Scientist: The target is a YdhG-like domain-containing protein from unclassified Ignavibacteriota: MAVKYQFLEEYLETLPINQREIVEELDRYVLNSSDKISFKFSYGLPFYEYIKNVCYINCKKNGVVNLGFWNGKFLKDIPGLEFEGRVMIKAFTYRILEDINEEVLVYSLHEALRLQDEMY

The starting antibody Fv, numbered sequentially along each chain, is: VH: EVQLVQSGAEVKKPGESLKISCQAFGYTFTDYIMEWIRQMPGQGLEWIGLIFPEEGLTNYNENFKGQATLSADKSSSTAYLQWSSLKASDTAMYFCARGMGFAFEENFFAYWGQGTMVTVSS VL: DVVMTQTPLSLPVTPGEPASISCTSGQSLLDSDGDNLLHWYLQKPGQSPKLLIYKASNRASGVPDRFSGSGSGTDFTLKISRVEAEDVGVYFCSQALHNPATFGQGTKLEIK

Computed backbone of the complex, before any changes:
């Protein structure tokens, strides 16, 4: 049975420090992309919703943190945003905080929001 | 226990359409993708495509786009494969399969239906 | 599409002896997480395929420890340390890193 959380802080306390730092930074970038984004847990993972789901964070046991974009197949030609065995989701892969490419991440978030504004 | 139960064997003529079903038991249907694979006589396996039932989202092998149509009925926990304008070369055993984890992450075929034999002949 | 090549295609084995099947991928199956997205399936006579090994080396639930998988990148091996009569069937490797997922042509294991 998946553990259910209400707040990101509860989830963060379950993580090794390196993953926690990455998740905190991703949370900041995602929430800063629009004041209309809300946080929720789905499938035991942190999800971020605008009109619909935008992205989610998956922390793997090997220390990797993925930021998955829910409508990733419509986000084309973005460096580092890959399917890699996922079926609908493209994700960024982070191992250390320095792996976060701010320019690419901010662009991707804005494109994801723009696509939702067009589709809904 | 996860179980996928498919509809029975079918004999078709070229040009006819096909609709086969795969009913899921033992898990939350909408949490996982359902995939379809076929096995042609004396040949290997071909991935057809998948559906994520929660949102009705599909992804197809490009070789079958326009021929195969995937759908799902959440209320009956049943996925469907439809095939338009069958050819003799579509004679195959058709399987539904489900992955081991949640649909949006890892994708490999952990659970398989029993298969539906489809024979297309004049 | 990524071509998956298995050798041998036919594998007659005396019970109790080891068996080995090779699978070669046309492209690397190593993802950015460090996992090889290469899987092995067994289809026993008259049955559906069943998962044996996932991510190159992990045994699926209920699979005996006489089955082992190894390899990385493009070259992978399935080994059965001591073949038993129940191991008869067709073994398939598959890759799921590159879209579409593709399968090897199969290796038929038989008791001689």
């Amino acid at each position: 049975m998946a553990v259910k959380y209400q707040f990101l802080e509860e989830y963060l306390e379950t993580l090794p420090i390196n993953q926690r730092e990455i998740v905190e930074e991703l949370d900041r970038y995602v929430l800063n992309s629009s004041d209309k984004i809300s946080f929720k847990f789905s499938y035991g993972l942190p999800f971020y919703e605008y009109i619909k789901n935008v992205c989610y964070i998956n922390c793997k046991k090997n220390g990797v943190v993925n930021l998955g974009f829910w409508n990733g197949k419509f986000l084309k030609d973005i460096p580092g945003l890959e399917f890699e065995g996922r079926v609908m989701i493209k994700a960024f892969t982070y191992r250390i905080l320095e792996d976060i490419n701010e320019e690419v991440l901010v662009y991707s978030l804005h494109e994801a929001l723009r696509l939702q504004d067009e589709m809904y | 226990e996860v179980q996928l139960v498919q509809s029975g064997a079918e004999v078709k003529k070229p040009g006819e359409s096909l609709k086969i079903s795969c009913q899921a038991f033992g898990y939350t249907f909408t949490d996982y993708i359902m995939e379809w694979i076929r096995q042609m006589p004396g040949q290997g396996l071909e991935w057809i495509g998948l559906i994520f039932p929660e949102e009705g989202l599909t992804n197809y092998n490009e070789n079958f786009k326009g021929q195969a149509t995937l759908s799902a009925d959440k209320s009956s926990s049943t996925a469907y494969l439809q095939w338009s304008s069958l050819k003799a070369s579509d004679t195959a055993m058709y399987f539904c399969a489900r992955g081991m984890g949640f649909a949006f992450e890892e994708n490999f075929f952990a659970y398989w239906g029993q298969g539906t034999m489809v024979t297309v002949s004049s | 599409d990524v071509v998956m090549t298995q050798t041998p295609l036919s594998l007659p084995v005396t019970p109790g002896e080891p068996a080995s099947i090779s699978c070669t991928s046309g492209q690397s199956l190593l993802d950015s997480d460090g996992d090889n997205l290469l899987h092995w399936y067994l289809q026993k006579p008259g049955q559906s395929p069943k998962l044996l090994i996932y991510k190159a080396s992990n045994r699926a639930s209920g699979v005996p420890d006489r089955f082992s998988g190894s390899g990385s990148g493009t070259d992978f091996t399935l080994k059965i340390s001591r073949v038993e009569a129940e191991d008869v069937g067709v073994y398939f490797c598959s890759q799921a890193l590159h879209n579409p997922a593709t399968f090897g042509q199969g290796t038929k294991l038989e008791i001689k």

Colleague: All structures and outcomes here are computed predictions, with no binding measured.

Scientist: What does heavy L57W do?

Colleague: It ranks far better than the start and becomes the incumbent. In CDR-H2, leucine touches only target M88, whereas tryptophan also reaches W70 and I89. The broad ring probably covers this hydrophobic patch more fully.

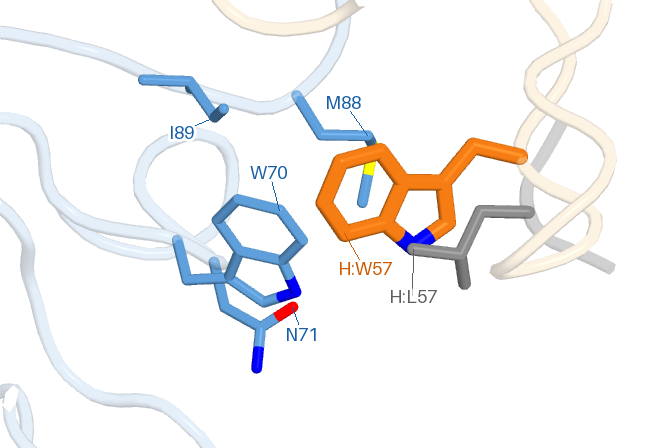
Heavy L57W, with the old side chain gray, the new one orange, and target W70, N71, M88 and I89 blue. Throughout, dashed lines are the polar contacts of just the one model drawn; the discussion ignores those that don't recur across predictions.

Scientist: And adding heavy D31F+E55S with light L97Y+H98Q?

Colleague: That ranks better, so all four are kept. Heavy F31 meets target Y43, as the aspartate did, while heavy S55 gives up a hydrogen bond to target W70. Light Y97 stays against target E84 and gains a backbone hydrogen bond with G85; light Q98 makes no lasting contact. Heavy W57 also trades target W70 and I89 for K73 and V87. No single substitution can take the credit.

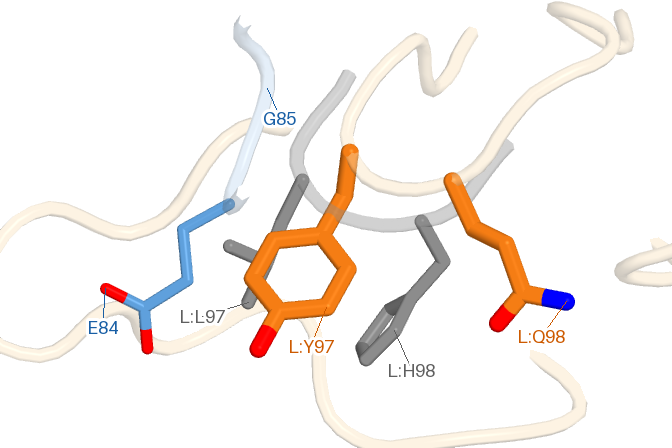
Light L97Y+H98Q beside target E84 and G85.

Scientist: How about heavy W57M with light S32H?

Colleague: The pair is expected to reduce affinity sharply. Methionine holds target M88 but loses K73 and V87, and histidine loses a backbone hydrogen bond to target R95. Either loss could matter, and the incumbent stays.

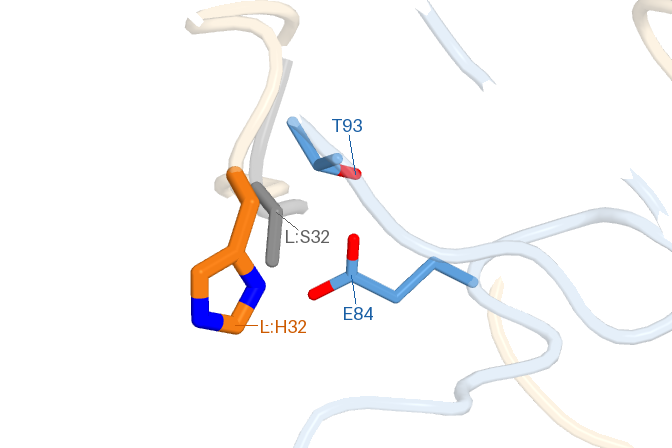
Light S32H beside target E84 and T93.

Scientist: What happens with heavy F104N+N107D?

Colleague: This variant ranks far worse. In CDR-H3, F104 lies against target Y43, L45, Y56, W70 and I89, while heavy N107 touches target V87 and bonds to the G85 backbone. Neither replacement keeps a steady contact, and the antibody shifts position. A small polar residue is probably a poor match for that aromatic pocket.

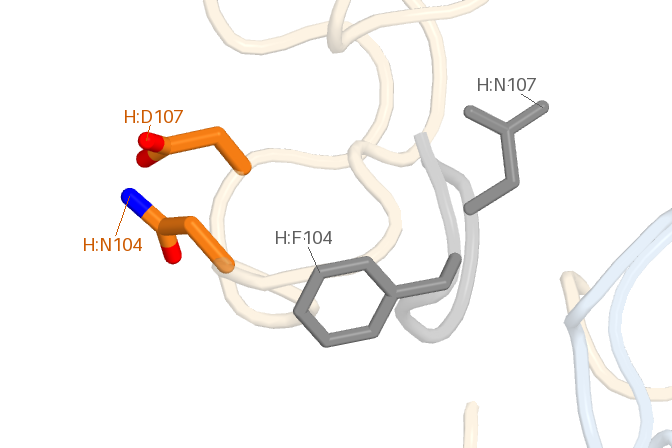
Heavy F104N+N107D, with the old binder overlaid on the new pose.

Scientist: And heavy F52M with light S32Y?

Colleague: It also ranks far worse. Heavy F52 normally rests on target W70 and M88, and light S32 hydrogen-bonds to target E84 and R95. The variant has no reliable predicted placement, so blaming the lost ring or the bulky tyrosine would be guesswork.

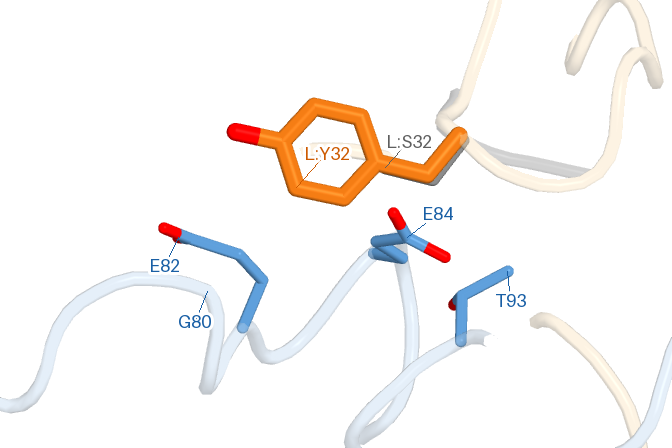
Light S32Y with target G80, E82, E84 and T93.

Scientist: What of heavy F52S+F102M+F104E with light G34T?

Colleague: Predicted affinity falls steeply. Three rings that covered target Y43, W70 and their neighbours disappear, whereas light G34 only grazed target R95. The new binding arrangement is too uncertain to read, though burying glutamate in a hydrophobic pocket would plausibly be costly.

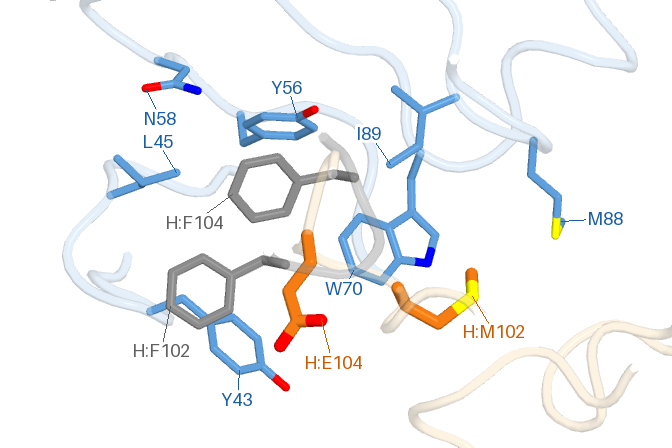
Heavy F104E+F102M with target Y43, L45, Y56, N58, W70, M88 and I89.

Scientist: How does heavy F31D+F104N+E106G with light Y97L fare?

Colleague: It ranks far below the incumbent. Besides reversing two accepted substitutions, it removes the heavy F104 ring and the salt bridge from heavy E106 to target K60. No dependable complex emerges, so the causes cannot be separated.

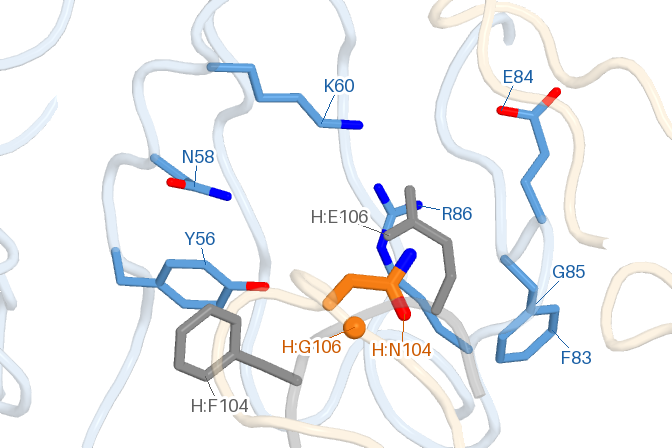
Heavy F104N+E106G with target Y56, N58, K60 and F83 through R86.

Scientist: What about light D31S+D33N?

Colleague: This is expected to enhance affinity, and it becomes the incumbent. In CDR-L1, serine still touches target E84. Asparagine keeps hydrogen bonds to target N62 and N66, but loses one to R95 and the salt bridge with K60. No new contact explains the gain; perhaps shedding two negative charges near the acidic E84 outweighs those losses.

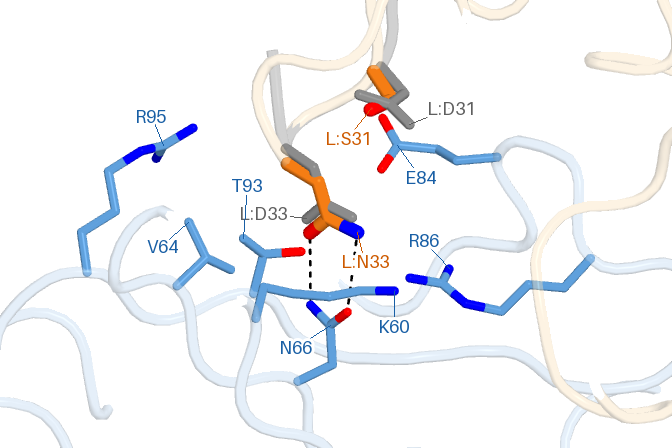
Light D31S+D33N with target K60, V64, N66, E84, R86, T93 and R95.

Scientist: And heavy F104W alone?

Colleague: It ranks far worse. Tryptophan still meets target Y43, Y56, W70 and I89 but misses L45, and heavy F52 comes away from target W70. The pocket seems to suit phenylalanine's shape, with a larger ring disturbing the packing nearby.

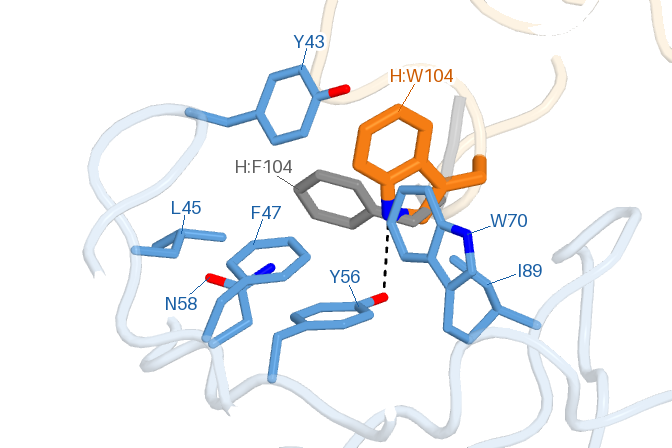
Heavy F104W among target Y43, L45, F47, Y56, N58, W70 and I89.

Scientist: What does light L37T do?

Colleague: It is expected to reduce affinity. Leucine brushes target E84 and G85, while threonine has no stable contact. So small a loss explains little, although leucine may also support its own loop.

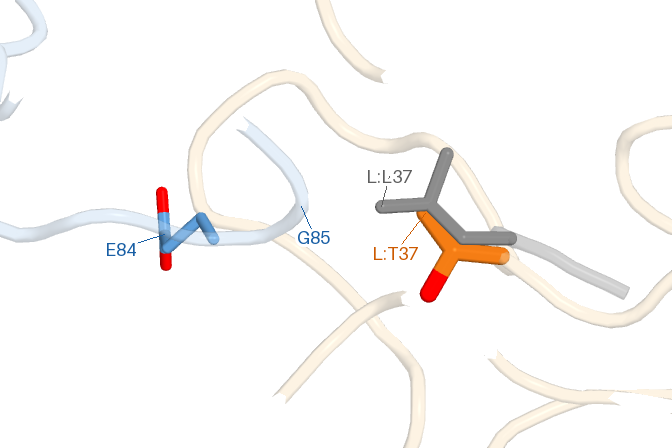
Light L37T near target E84 and G85.

Scientist: How about heavy F31W+Y32V?

Colleague: That variant ranks worse. In CDR-H1, either ring at position 31 lies against target Y43, and neither residue at 32 steadily engages the target. The contacts leave this result unexplained.

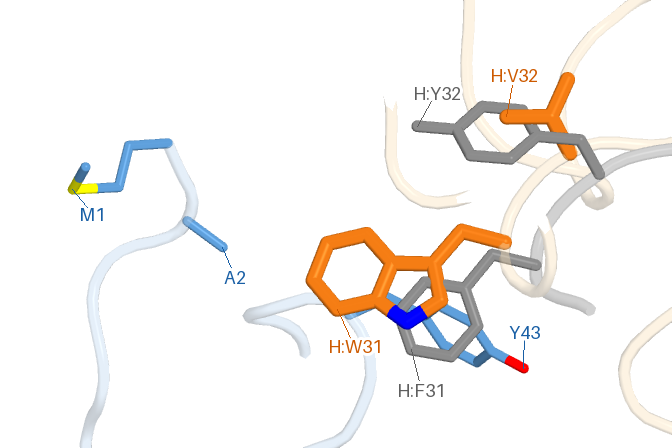
Heavy F31W+Y32V with target M1, A2 and Y43.

Scientist: And heavy Y32G+I33L+F52W with light Y97H?

Colleague: A large drop in affinity is predicted. Yet the substituted positions keep their partners: heavy 33 on target V87, heavy 52 on target W70 and M88, and light 97 on target E84 and G85. Target K60 switches its salt bridge from heavy E106 to E105. Subtler misfit, or a loop loosened by glycine, might be responsible.

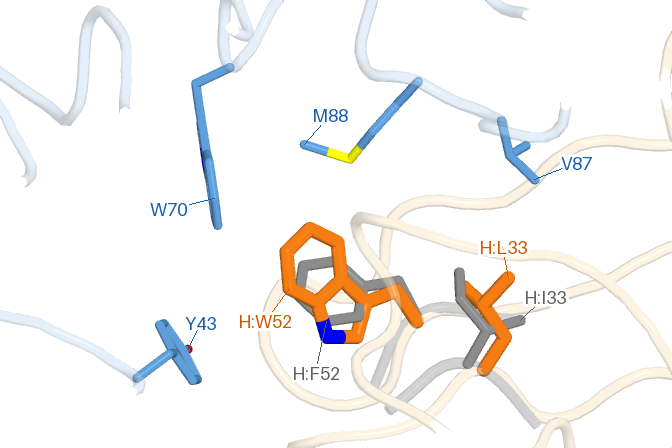
Heavy F52W+I33L with target Y43, W70, V87 and M88.

Scientist: What comes of heavy F52I+W57L+E106Y with light Y97L?

Colleague: It ranks far worse. Heavy I52 loses hold of the target, and heavy L57 reaches only target W70. Heavy Y106 touches target G85 instead of pairing with K60, while light L97 preserves the tyrosine's contacts. Thinner aromatic packing from CDR-H2 probably contributes.

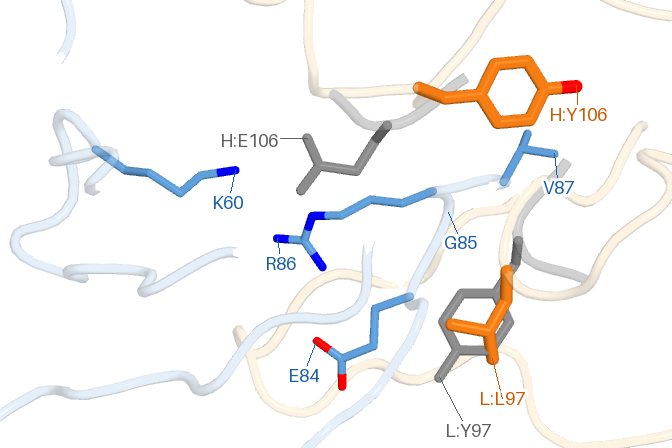
Heavy E106Y and light Y97L with target K60, E84, G85, R86 and V87.

Scientist: And heavy W57S+E106F?

Colleague: These are expected to reduce affinity greatly. Serine retains only target M88, losing K73 and V87. Phenylalanine settles on target G85, which loses its backbone bond to heavy N107, and heavy E105 again takes over target K60. Both the smaller footprint and the rearranged CDR-H3 contacts could hurt.

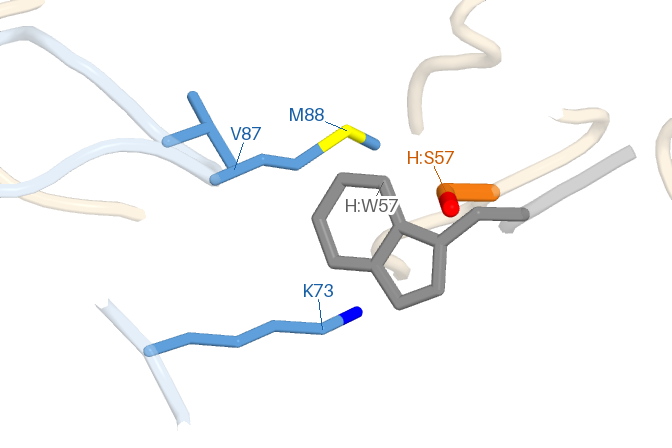
Heavy W57S with target K73, V87 and M88.

Scientist: Which design ranks best overall?

Colleague: The one carrying heavy D31F+E55S+L57W and light D31S+D33N+L97Y+H98Q. It ranks far better than the start, with a confidently predicted interface.

Its sequence is: VH: EVQLVQSGAEVKKPGESLKISCQAFGYTFTFYIMEWIRQMPGQGLEWIGLIFPESGWTNYNENFKGQATLSADKSSSTAYLQWSSLKASDTAMYFCARGMGFAFEENFFAYWGQGTMVTVSS VL: DVVMTQTPLSLPVTPGEPASISCTSGQSLLSSNGDNLLHWYLQKPGQSPKLLIYKASNRASGVPDRFSGSGSGTDFTLKISRVEAEDVGVYFCSQAYQNPATFGQGTKLEIK

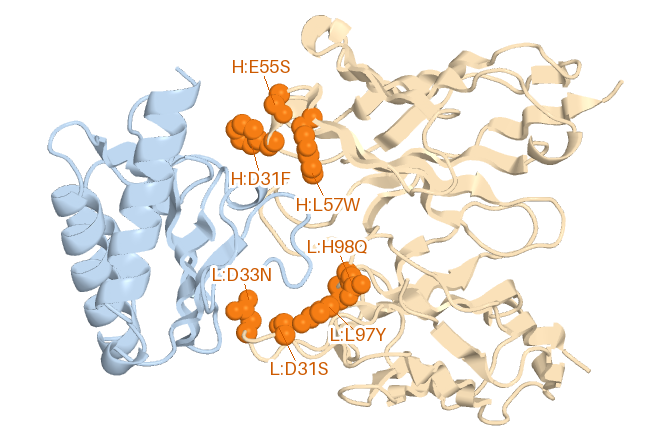
The final complex, with the target pale blue, the binder pale orange, and side chains that differ from the start as orange spheres.

Scientist: So what does this target want from a binder?

Colleague: The predictions favor well-fitted aromatic rings on the heavy chain. The clearest cases are tryptophan at 57, over target K73, V87 and M88, and phenylalanine at 104, in the pocket lined by target Y43, L45, Y56, W70 and I89. On evidence from combined substitutions only, they also favor heavy F52 against target W70 and M88, heavy F31 and F102 against target Y43, and acidic heavy E106 opposite target K60.

On the light chain, they favor small, neutral polar residues at 31 to 33, facing target E84, N62 and N66, along with leucine at light 37 and, less certainly, tyrosine at 97. They argue against the two light-chain aspartates at 31 and 33, shrinking heavy 57, or putting polar residues or tryptophan at heavy 104.